Mutational analysis of a nanobody against a Methanosarcina Rieske domain-containing protein

The site on this Rieske domain-containing protein from Methanosarcina posed a mixed chemical problem. Its loops were rich in glutamate, which is costly to remove from water, while its strands presented tryptophan and lysine. A nanobody had to accommodate both surfaces. All structures and binding effects described here, however plausible, were computed rather than measured.

Target sequence: MVGKMSSEKVPEKGSNPDFEPPWFYAADENSLKEGKLLHVEPGGRNVLLLKTEGEIHAFTNICPHARCPMDRGRLEEFTLTCLCHGRRFDVRTGECLNDSLQLKRYKWKLEGGKIGVKIE

Starting nanobody sequence: EVQLVESGGGLVQPGGSLRLSCAASGFTFSKAHMHWVRQAPGKGLEWIGLITSDGKTRYAPSLKSLVTISRDNSKNTLYLQMNSLRAEDTATYYCVRVVARSSWEKKFHWGQGTTVTVSS

Structure prediction before any mutation:
């Protein structure tokens, strides 16, 4: 069904007509600026969105080493550092550069100026 | 409808300098992240660098001291300044717009290329 645009506020609690399961609204595209780390909860999952060198990346927000929140980390070019114990991840692959760890990656897409994340 | 047209190539002596231009149309240039790439005769593609929409630059390490990428958003124009040119800089130079609308799909828009020949 094609919904009619109105001045009424949109439905509450993460509902978004642009996305259907397994895709969930995560953030507006314009809210994610270069170098920003953004914690979002699409489908109730702790996800980190970031933008570096003009590219969007989506990962778990939970560091696989000690479960620290990744959005409190440091992003330098393509290296994301968890600040709890210094694990460094290549954002293009999710590979840990100084340990045998992998940061879980999520699929994302743009729809109508919004970022959706696939949660299965 | 996306068009990227490079210009400013030609014959230059070793040790010389050259500025290449890339005229852009068919998209919002001021919001685009732009790249320069080159291809020497019989060789593969070599990434030179990028400039973000807000003017941050990155360069291939081997070229960092020899090139400068700039942009003029009011003229929809991307520039590559090259200094201390050597015979190995002989190549066709391309400006490239990279667009990712999802985590699995990138679209590349290439210019026609402009040829730089460094020879005495």
């Amino acid at each position: 069904m094609v919904g009619k645009m109105s001045s009424e506020k949109v439905p509450e609690k993460g509902s978004n007509p642009d996305f259907e399961p397994p895709w969930f609204y995560a953030a507006d595209e314009n809210s994610l600026k270069e170098g920003k780390l953004l914690h979002v909860e699409p489908g109730g999952r702790n996800v980190l969105l970031l933008k570096t060198e003009g590219e969007i990346h989506a990962f778990t927000n939970i560091c696989p080493h000690a479960r620290c929140p990744m959005d409190r980390g440091r992003l330098e070019e393509f290296t994301l550092t968890c600040l709890c114990h210094g694990r460094r991840f290549d954002v293009r692959t999710g590979e840990c550069l100084n340990d045998s760890l992998q940061l879980k990656r999520y699929k994302w897409k743009l729809e109508g100026g919004k970022i959706g994340v696939k949660i299965e | 409808e996306v068009q990227l047209v490079e210009s400013g190539g030609g014959l230059v002596q070793p040790g010389g300098s050259l500025r290449l231009s890339c005229a852009a149309s068919g998209f919002t240039f001021s919001k685009a992240h732009m790249h320069w790439v080159r291809q020497a005769p019989g060789k593969g593609l070599e990434w030179i660098g990028l400039i973000t929409s807000d003017g941050k630059t990155r360069y291939a390490p081997s070229l960092k001291s020899l090139v400068t990428i700039s942009r003029d958003n009011s003229k929809n124009t991307l520039y590559l300044q090259m200094n201390s040119l050597r015979a190995e800089d002989t190549a066709t130079y391309y400006c490239v717009r990279v667009v990712a609308r999802s985590s699995w799909e990138k679209k590349f828009h290439w210019g026609q290329g402009t040829t730089v020949t460094v020879s005495s």

Residues were numbered sequentially along each chain, without an antibody numbering scheme. Initially, the binder's CDR1 and CDR2 loops lay against target E53, G54 and E77, while CDR3 ran along target K107 to L110 and reached W23 and E55. All mutations were in the binder, and each candidate was made from and compared with the best design so far, termed the baseline.

The first candidate combined H33→T in CDR1 with T52→I in CDR2. H33 had rested on target G54, and T52 had grazed target E34. This variant was a stronger predicted binder than the baseline and replaced it. T33 only brushed target E53 and G54, whereas I52 lay against E34 and E53. Isoleucine may have covered the glutamates' nonpolar stems, although neither mutation was tested alone.

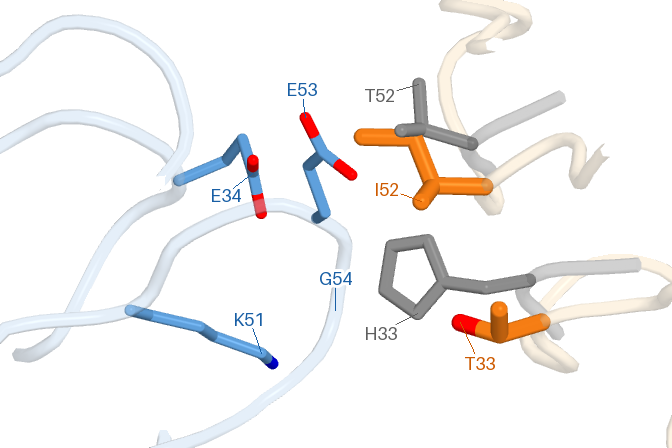
H33→T and T52→I near target E34, E53 and G54, with old side chains in gray, new ones in orange and target residues in blue. In every panel, a dashed line is a polar contact in that particular model; the text follows the consensus of the predictions, so the two can differ.

I52→P was paired with S103→A in CDR3. I52 had contacted target E34 and E53, and S103 had sat against target W108, hydrogen-bonding to its backbone through both main chain and hydroxyl. Predicted target engagement was greatly reduced, and the binder could not be placed reliably. Alanine lacks the hydroxyl and proline constrains the backbone, so either could have been responsible.

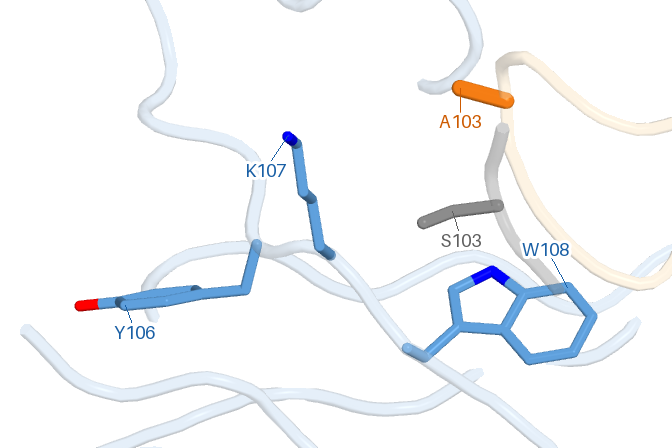
S103→A, overlaid on the baseline pose, near target Y106, K107 and W108.

The next candidate carried K56→R, at a position without a persistent target contact, and S103→E, replacing the serine bonded to target W108. Under these mutations, computed affinity fell sharply. No dependable binding arrangement emerged, possibly because a long, charged glutamate could not reproduce serine's close approach to the target backbone.

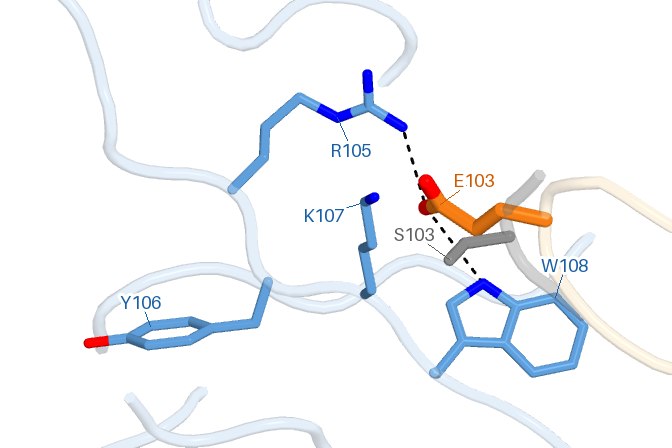
S103→E near target R105, Y106, K107 and W108.

S103→L changed the same partner of target W108 on its own. The variant was predicted to be a much weaker binder. Again the modelled placement was uncertain. Alanine, glutamate and leucine differ in size and charge but all lack a hydroxyl, suggesting that serine's side-chain hydrogen bond helped anchor CDR3 to the target strand.

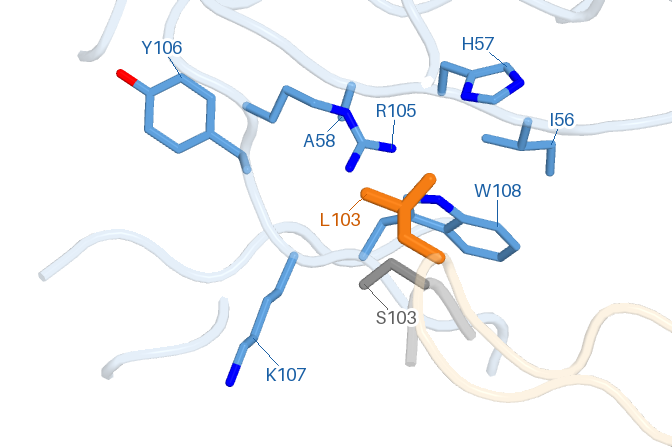
S103→L, overlaid on the baseline pose, near target I56 to A58 and R105 to W108.

A100→F replaced a CDR3 alanine that had only skimmed target W108 and L110. Modelled engagement improved greatly, and this candidate became the baseline. F100 lay against target G54, E55 and W108, and binder T33 settled onto target E53. The ring probably filled space that a methyl group left open. The gain came despite the loss of salt bridges from binder R58 to target E77 and from binder K106 to target E55.

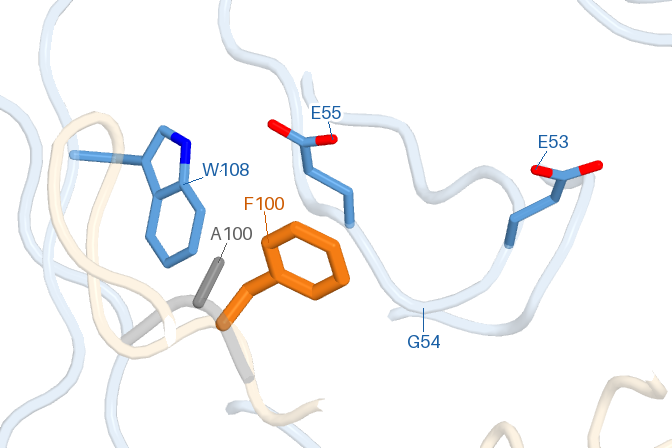
A100→F among target E53, G54, E55 and W108.

I52→Y was combined with R101→V. I52 had rested on target E34 and E53, and R101 had shared a main-chain hydrogen bond with target L110. Predicted affinity dropped steeply. Both new residues kept those contacts, but binder T33 lost target E53 and binder W104 lost target K109. The bulky tyrosine may have shifted the binder, though this pair alone could not establish that.

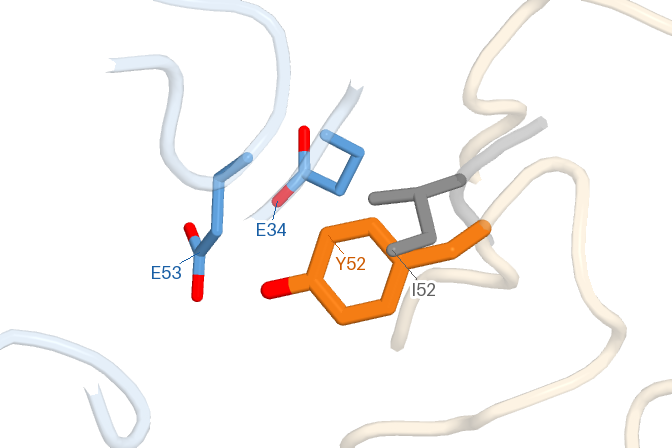
I52→Y beside target E34 and E53.

T33→H and I52→T restored two starting residues where T33 had touched target E53 and I52 had touched target E34 and E53. The result was a weaker predicted binder than the baseline. H33 returned to target G54, and T52 contacted only target E34. Both positions had left target E53, which plausibly accounted for the decline.

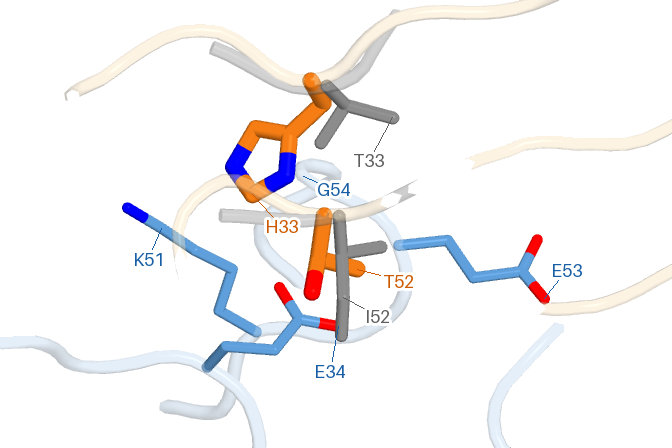
T33→H and I52→T near target E34, E53 and G54.

K31→H in CDR1 accompanied R101→Q. K31 had lightly touched target N30, and R101 had bonded to the backbone of target L110. Computed engagement was reduced. H31 made no lasting contact, while Q101 kept the backbone bond. Removing two positive charges near an acidic site may have mattered, but the contacts offered little explanation.

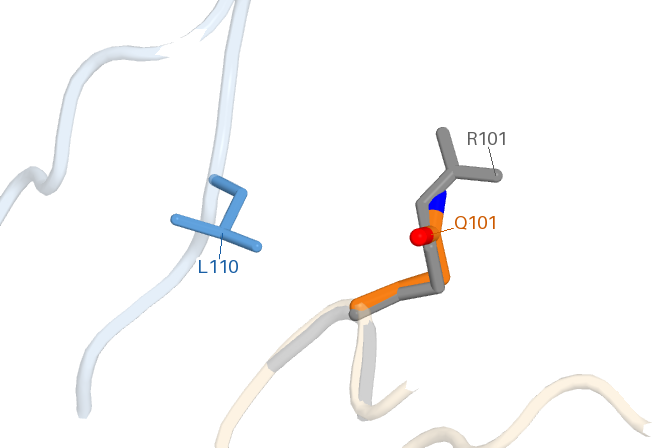
R101→Q beside target L110.

T33→S and L50→F altered two residues that had both leaned on target E53. Under this pair, expected affinity went down substantially. F50 stayed on E53, but S33 merely grazed target G54, and binder F100 lost its contact with that glycine. New salt bridges, from binder K56 to target E53 and binder R58 to target E77, apparently could not offset a poorer fit around this loop.

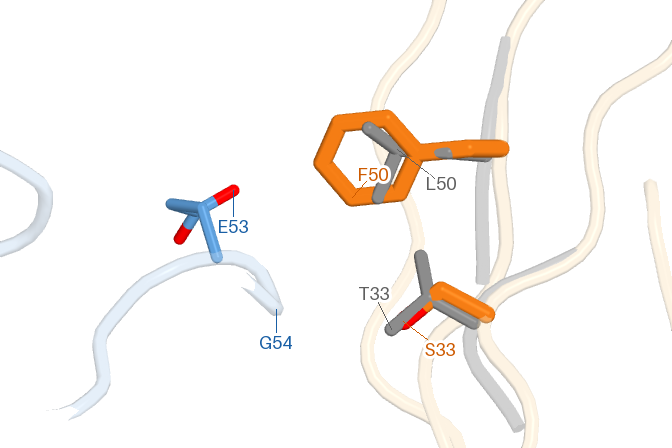
T33→S and L50→F near target E53 and G54.

Another candidate carried I52→N and D54→T in CDR2. I52 had contacted target E34 and E53, while binder D54 had no consistent partner. This variant was predicted to bind more strongly and became the baseline. N52 hydrogen-bonded to target E34, both new residues rested against that glutamate, and binder K31 gained a hydrogen bond to target N30. Supplying an amide donor and removing a nearby negative charge probably both suited E34, but their contributions were not separated.

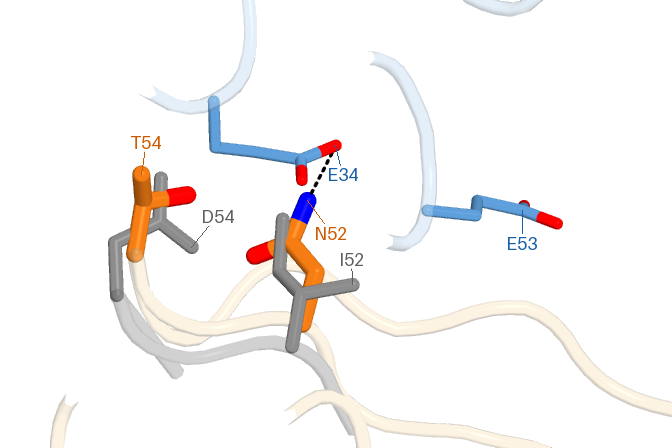
I52→N and D54→T beside target E34 and E53.

R58→I was tested with S102→R. R58 had lain against target F78 and E53, forming a salt bridge with the latter, and S102 had rested on target K109. Predicted engagement was much reduced. I58 contacted target E53 and E77 without a charge to pair with them, and R102 only brushed target W108 and K109. Binder K31 and T33 also lost their hydrogen bonds, although salt bridges formed elsewhere. Lost charge pairing at position 58 and a large cation beside target K109 were both plausible causes.

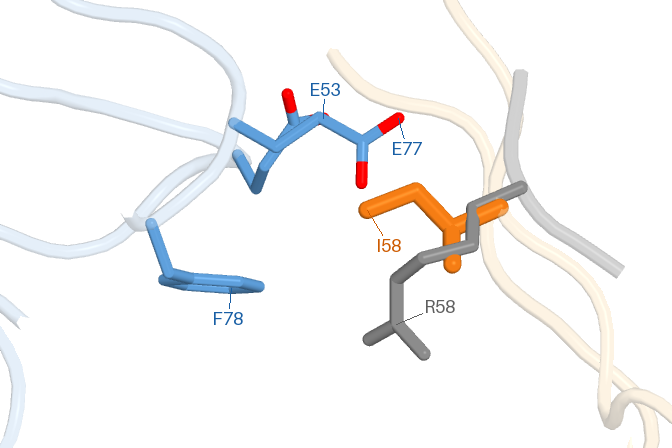
R58→I near target E53, E77 and F78.

F100→N replaced the ring that had spanned target G54, E55 and W108. Modelled affinity fell markedly. N100 still touched E55 and W108 but not G54, and the salt bridge from binder K106 to target E55 returned. A small polar amide was presumably a poor substitute for a broad nonpolar face.

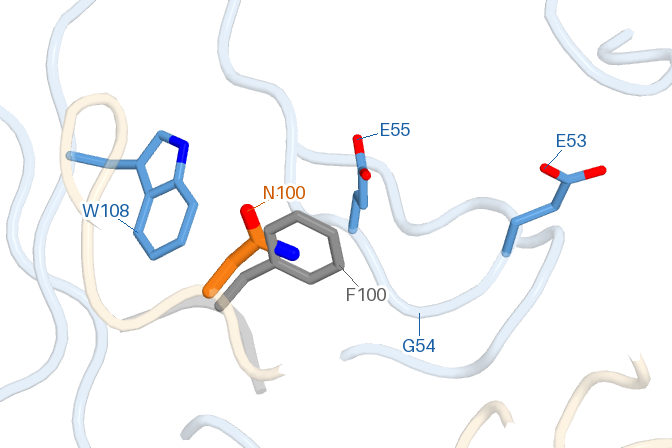
F100→N among target E53, G54, E55 and W108.

N52→K and S102→L changed the hydrogen-bond partner of target E34 and the serine against target K109. The candidate was a far weaker predicted binder, with no trustworthy placement on the target. Lysine may have been too long despite its complementary charge, or leucine may have crowded the target strand, but there were no reliable contacts to distinguish these explanations.

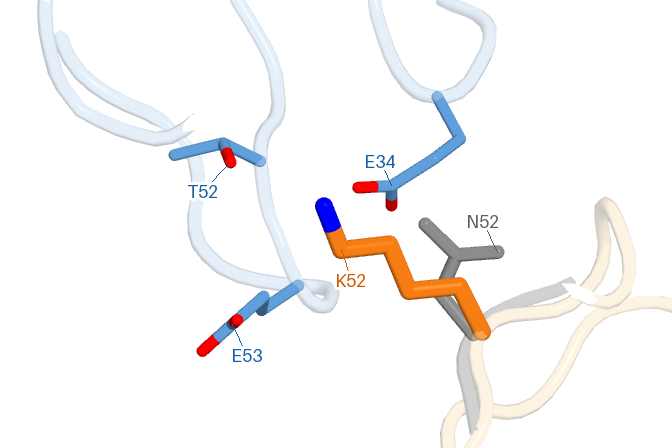
N52→K, overlaid on the baseline pose, near target E34, T52 and E53.

S53→N was combined with F100→R. Binder S53 had grazed target E34, and F100 had covered target G54, E55 and W108. Computed engagement was severely reduced, and the bound arrangement was unresolved. Exchanging the ring for a flexible, charged chain was a likely cause, although a contribution from N53 could not be excluded.

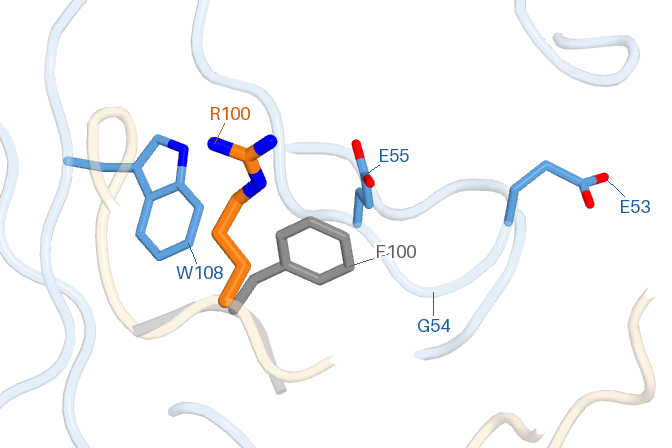
F100→R near target E53, G54, E55 and W108.

N52→T and F100→A reinstated starting residues in place of the amide bonded to target E34 and the ring on target G54, E55 and W108. Predicted affinity went down sharply. T52 touched target E34 and E53 without the hydrogen bond, and A100 reached only target W108. These losses appeared to outweigh added contacts from binder R101 to target L110 and binder K106 to target E55.

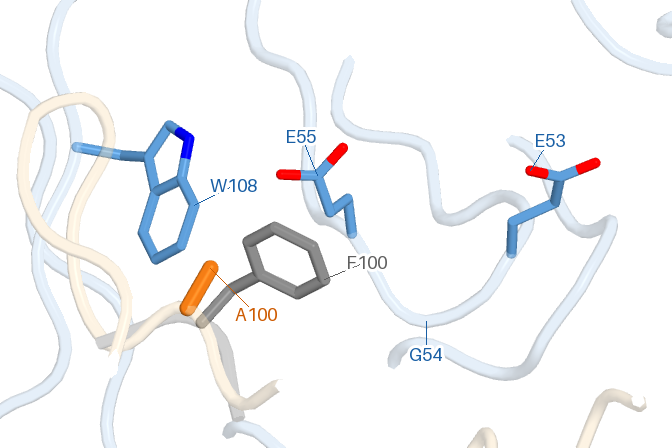
F100→A among target E53, G54, E55 and W108.

F100→P put a compact aliphatic ring where the aromatic one had met target G54, E55 and W108. The variant was expected to be a weaker binder. P100 retained only W108, and binder K31 lost its bond to target N30, while binder K106 again paired with target E55. Proline probably preserved some nonpolar contact but lacked the reach of phenylalanine.

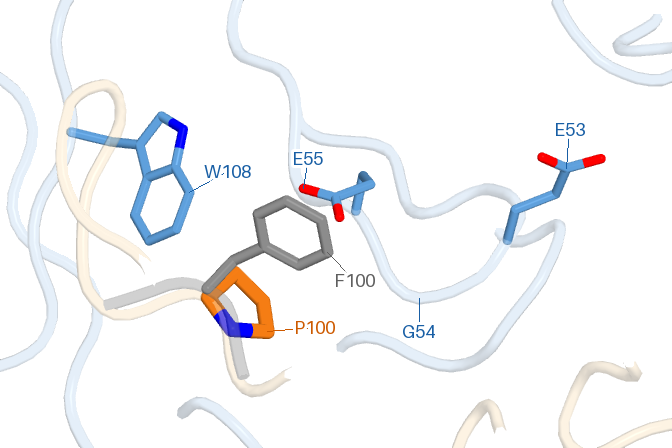
F100→P among target E53, G54, E55 and W108.

S102→Q lengthened the side chain that had rested on target K109. Modelled engagement was greatly reduced. Q102 still contacted K109, and binder K106 bridged to target E55, but binder F100 lost target G54. Together with the arginine and leucine candidates, this suggested that larger residues at position 102 disturbed the seating of CDR3.

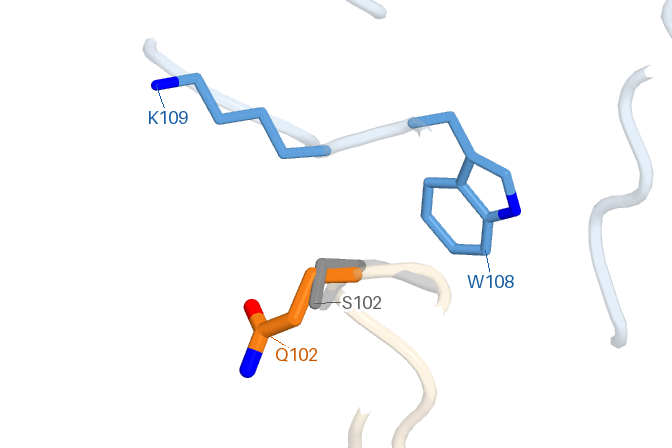
S102→Q beside target W108 and K109.

R101→V was examined alone, at the residue bonded through its main chain to target L110. Predicted affinity held about steady, and the baseline was retained. V101 kept the bond, which does not involve the side chain. This pointed to tyrosine as the likelier liability in the earlier pairing of I52→Y with R101→V, albeit on a different baseline, and suggested that charge at position 101 mattered little.

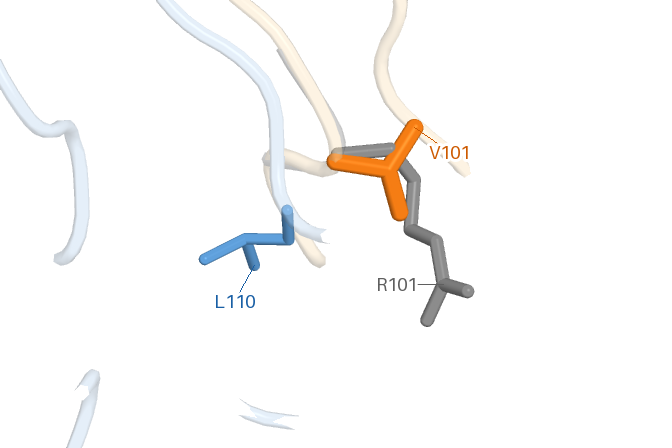
R101→V beside target L110.

L50→R was paired with F100→P. L50 had leaned on target E53, and F100 on target G54, E55 and W108. This candidate was a much weaker predicted binder. R50 formed a salt bridge with E53, but binder R58 lost its own, binder T33 lost its bond to the target G54 backbone, and P100 touched only target W108. Because proline alone had cost less, R50 probably added to the penalty, perhaps by competing with R58.

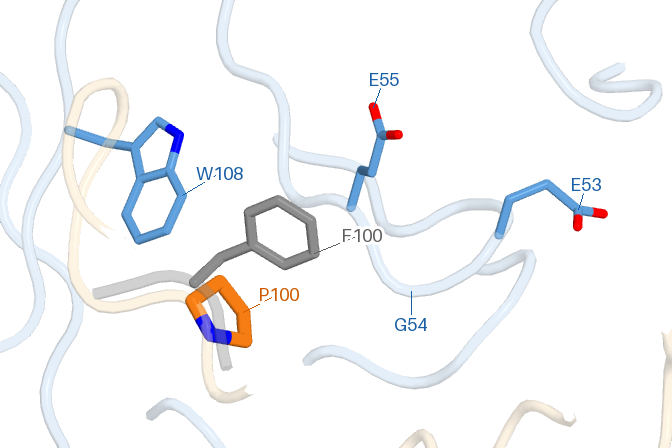
F100→P near target E53, G54, E55 and W108.

The best design overall carried H33→T, T52→N, D54→T and A100→F relative to the start. It was predicted to bind far better than the starting nanobody, and its interface was modelled with confidence.

Final nanobody sequence: EVQLVESGGGLVQPGGSLRLSCAASGFTFSKATMHWVRQAPGKGLEWIGLINSTGKTRYAPSLKSLVTISRDNSKNTLYLQMNSLRAEDTATYYCVRVVFRSSWEKKFHWGQGTTVTVSS

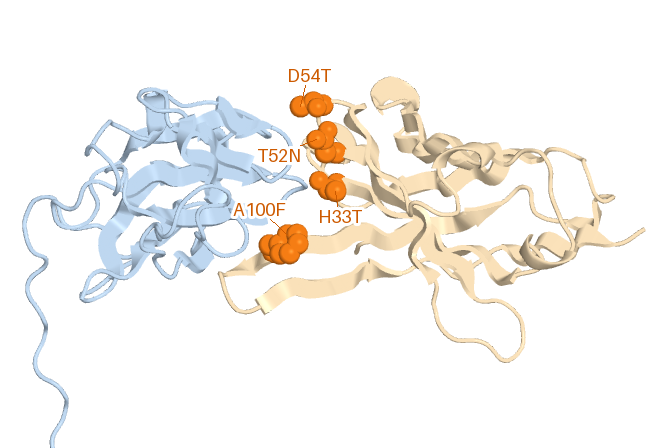
The whole final complex, with the target in pale blue, the binder in pale orange and side chains that differ from the start as orange spheres.

The predictions favored a CDR3 fitted closely to the target strand. Binder position 100 was best served by phenylalanine, spanning target G54, E55 and W108, position 102 by a small serine against target K109, and position 103 by a serine whose hydroxyl reached the target W108 backbone. Position 101 bonded to target L110 through its main chain and tolerated valine. Binder W104, which was never varied, lay against target W23 and K109.

Around the acidic loops, the predictions favored modest, neutral polar side chains: binder N52 and T54 at target E34, and binder T33 at target E53 and the G54 backbone. Binder L50 and R58 supplied nonpolar contact and a countercharge for target E53, and binder K31 bonded to target N30, although the evidence for all these positions came from paired mutations. The predictions disfavored replacing binder F100 or S103, enlarging S102 and, less certainly, placing bulky residues at positions 50 or 52. Additional salt bridges repeatedly appeared in weaker predicted binders and did not seem to compensate for lost shape fit or hydrogen bonds.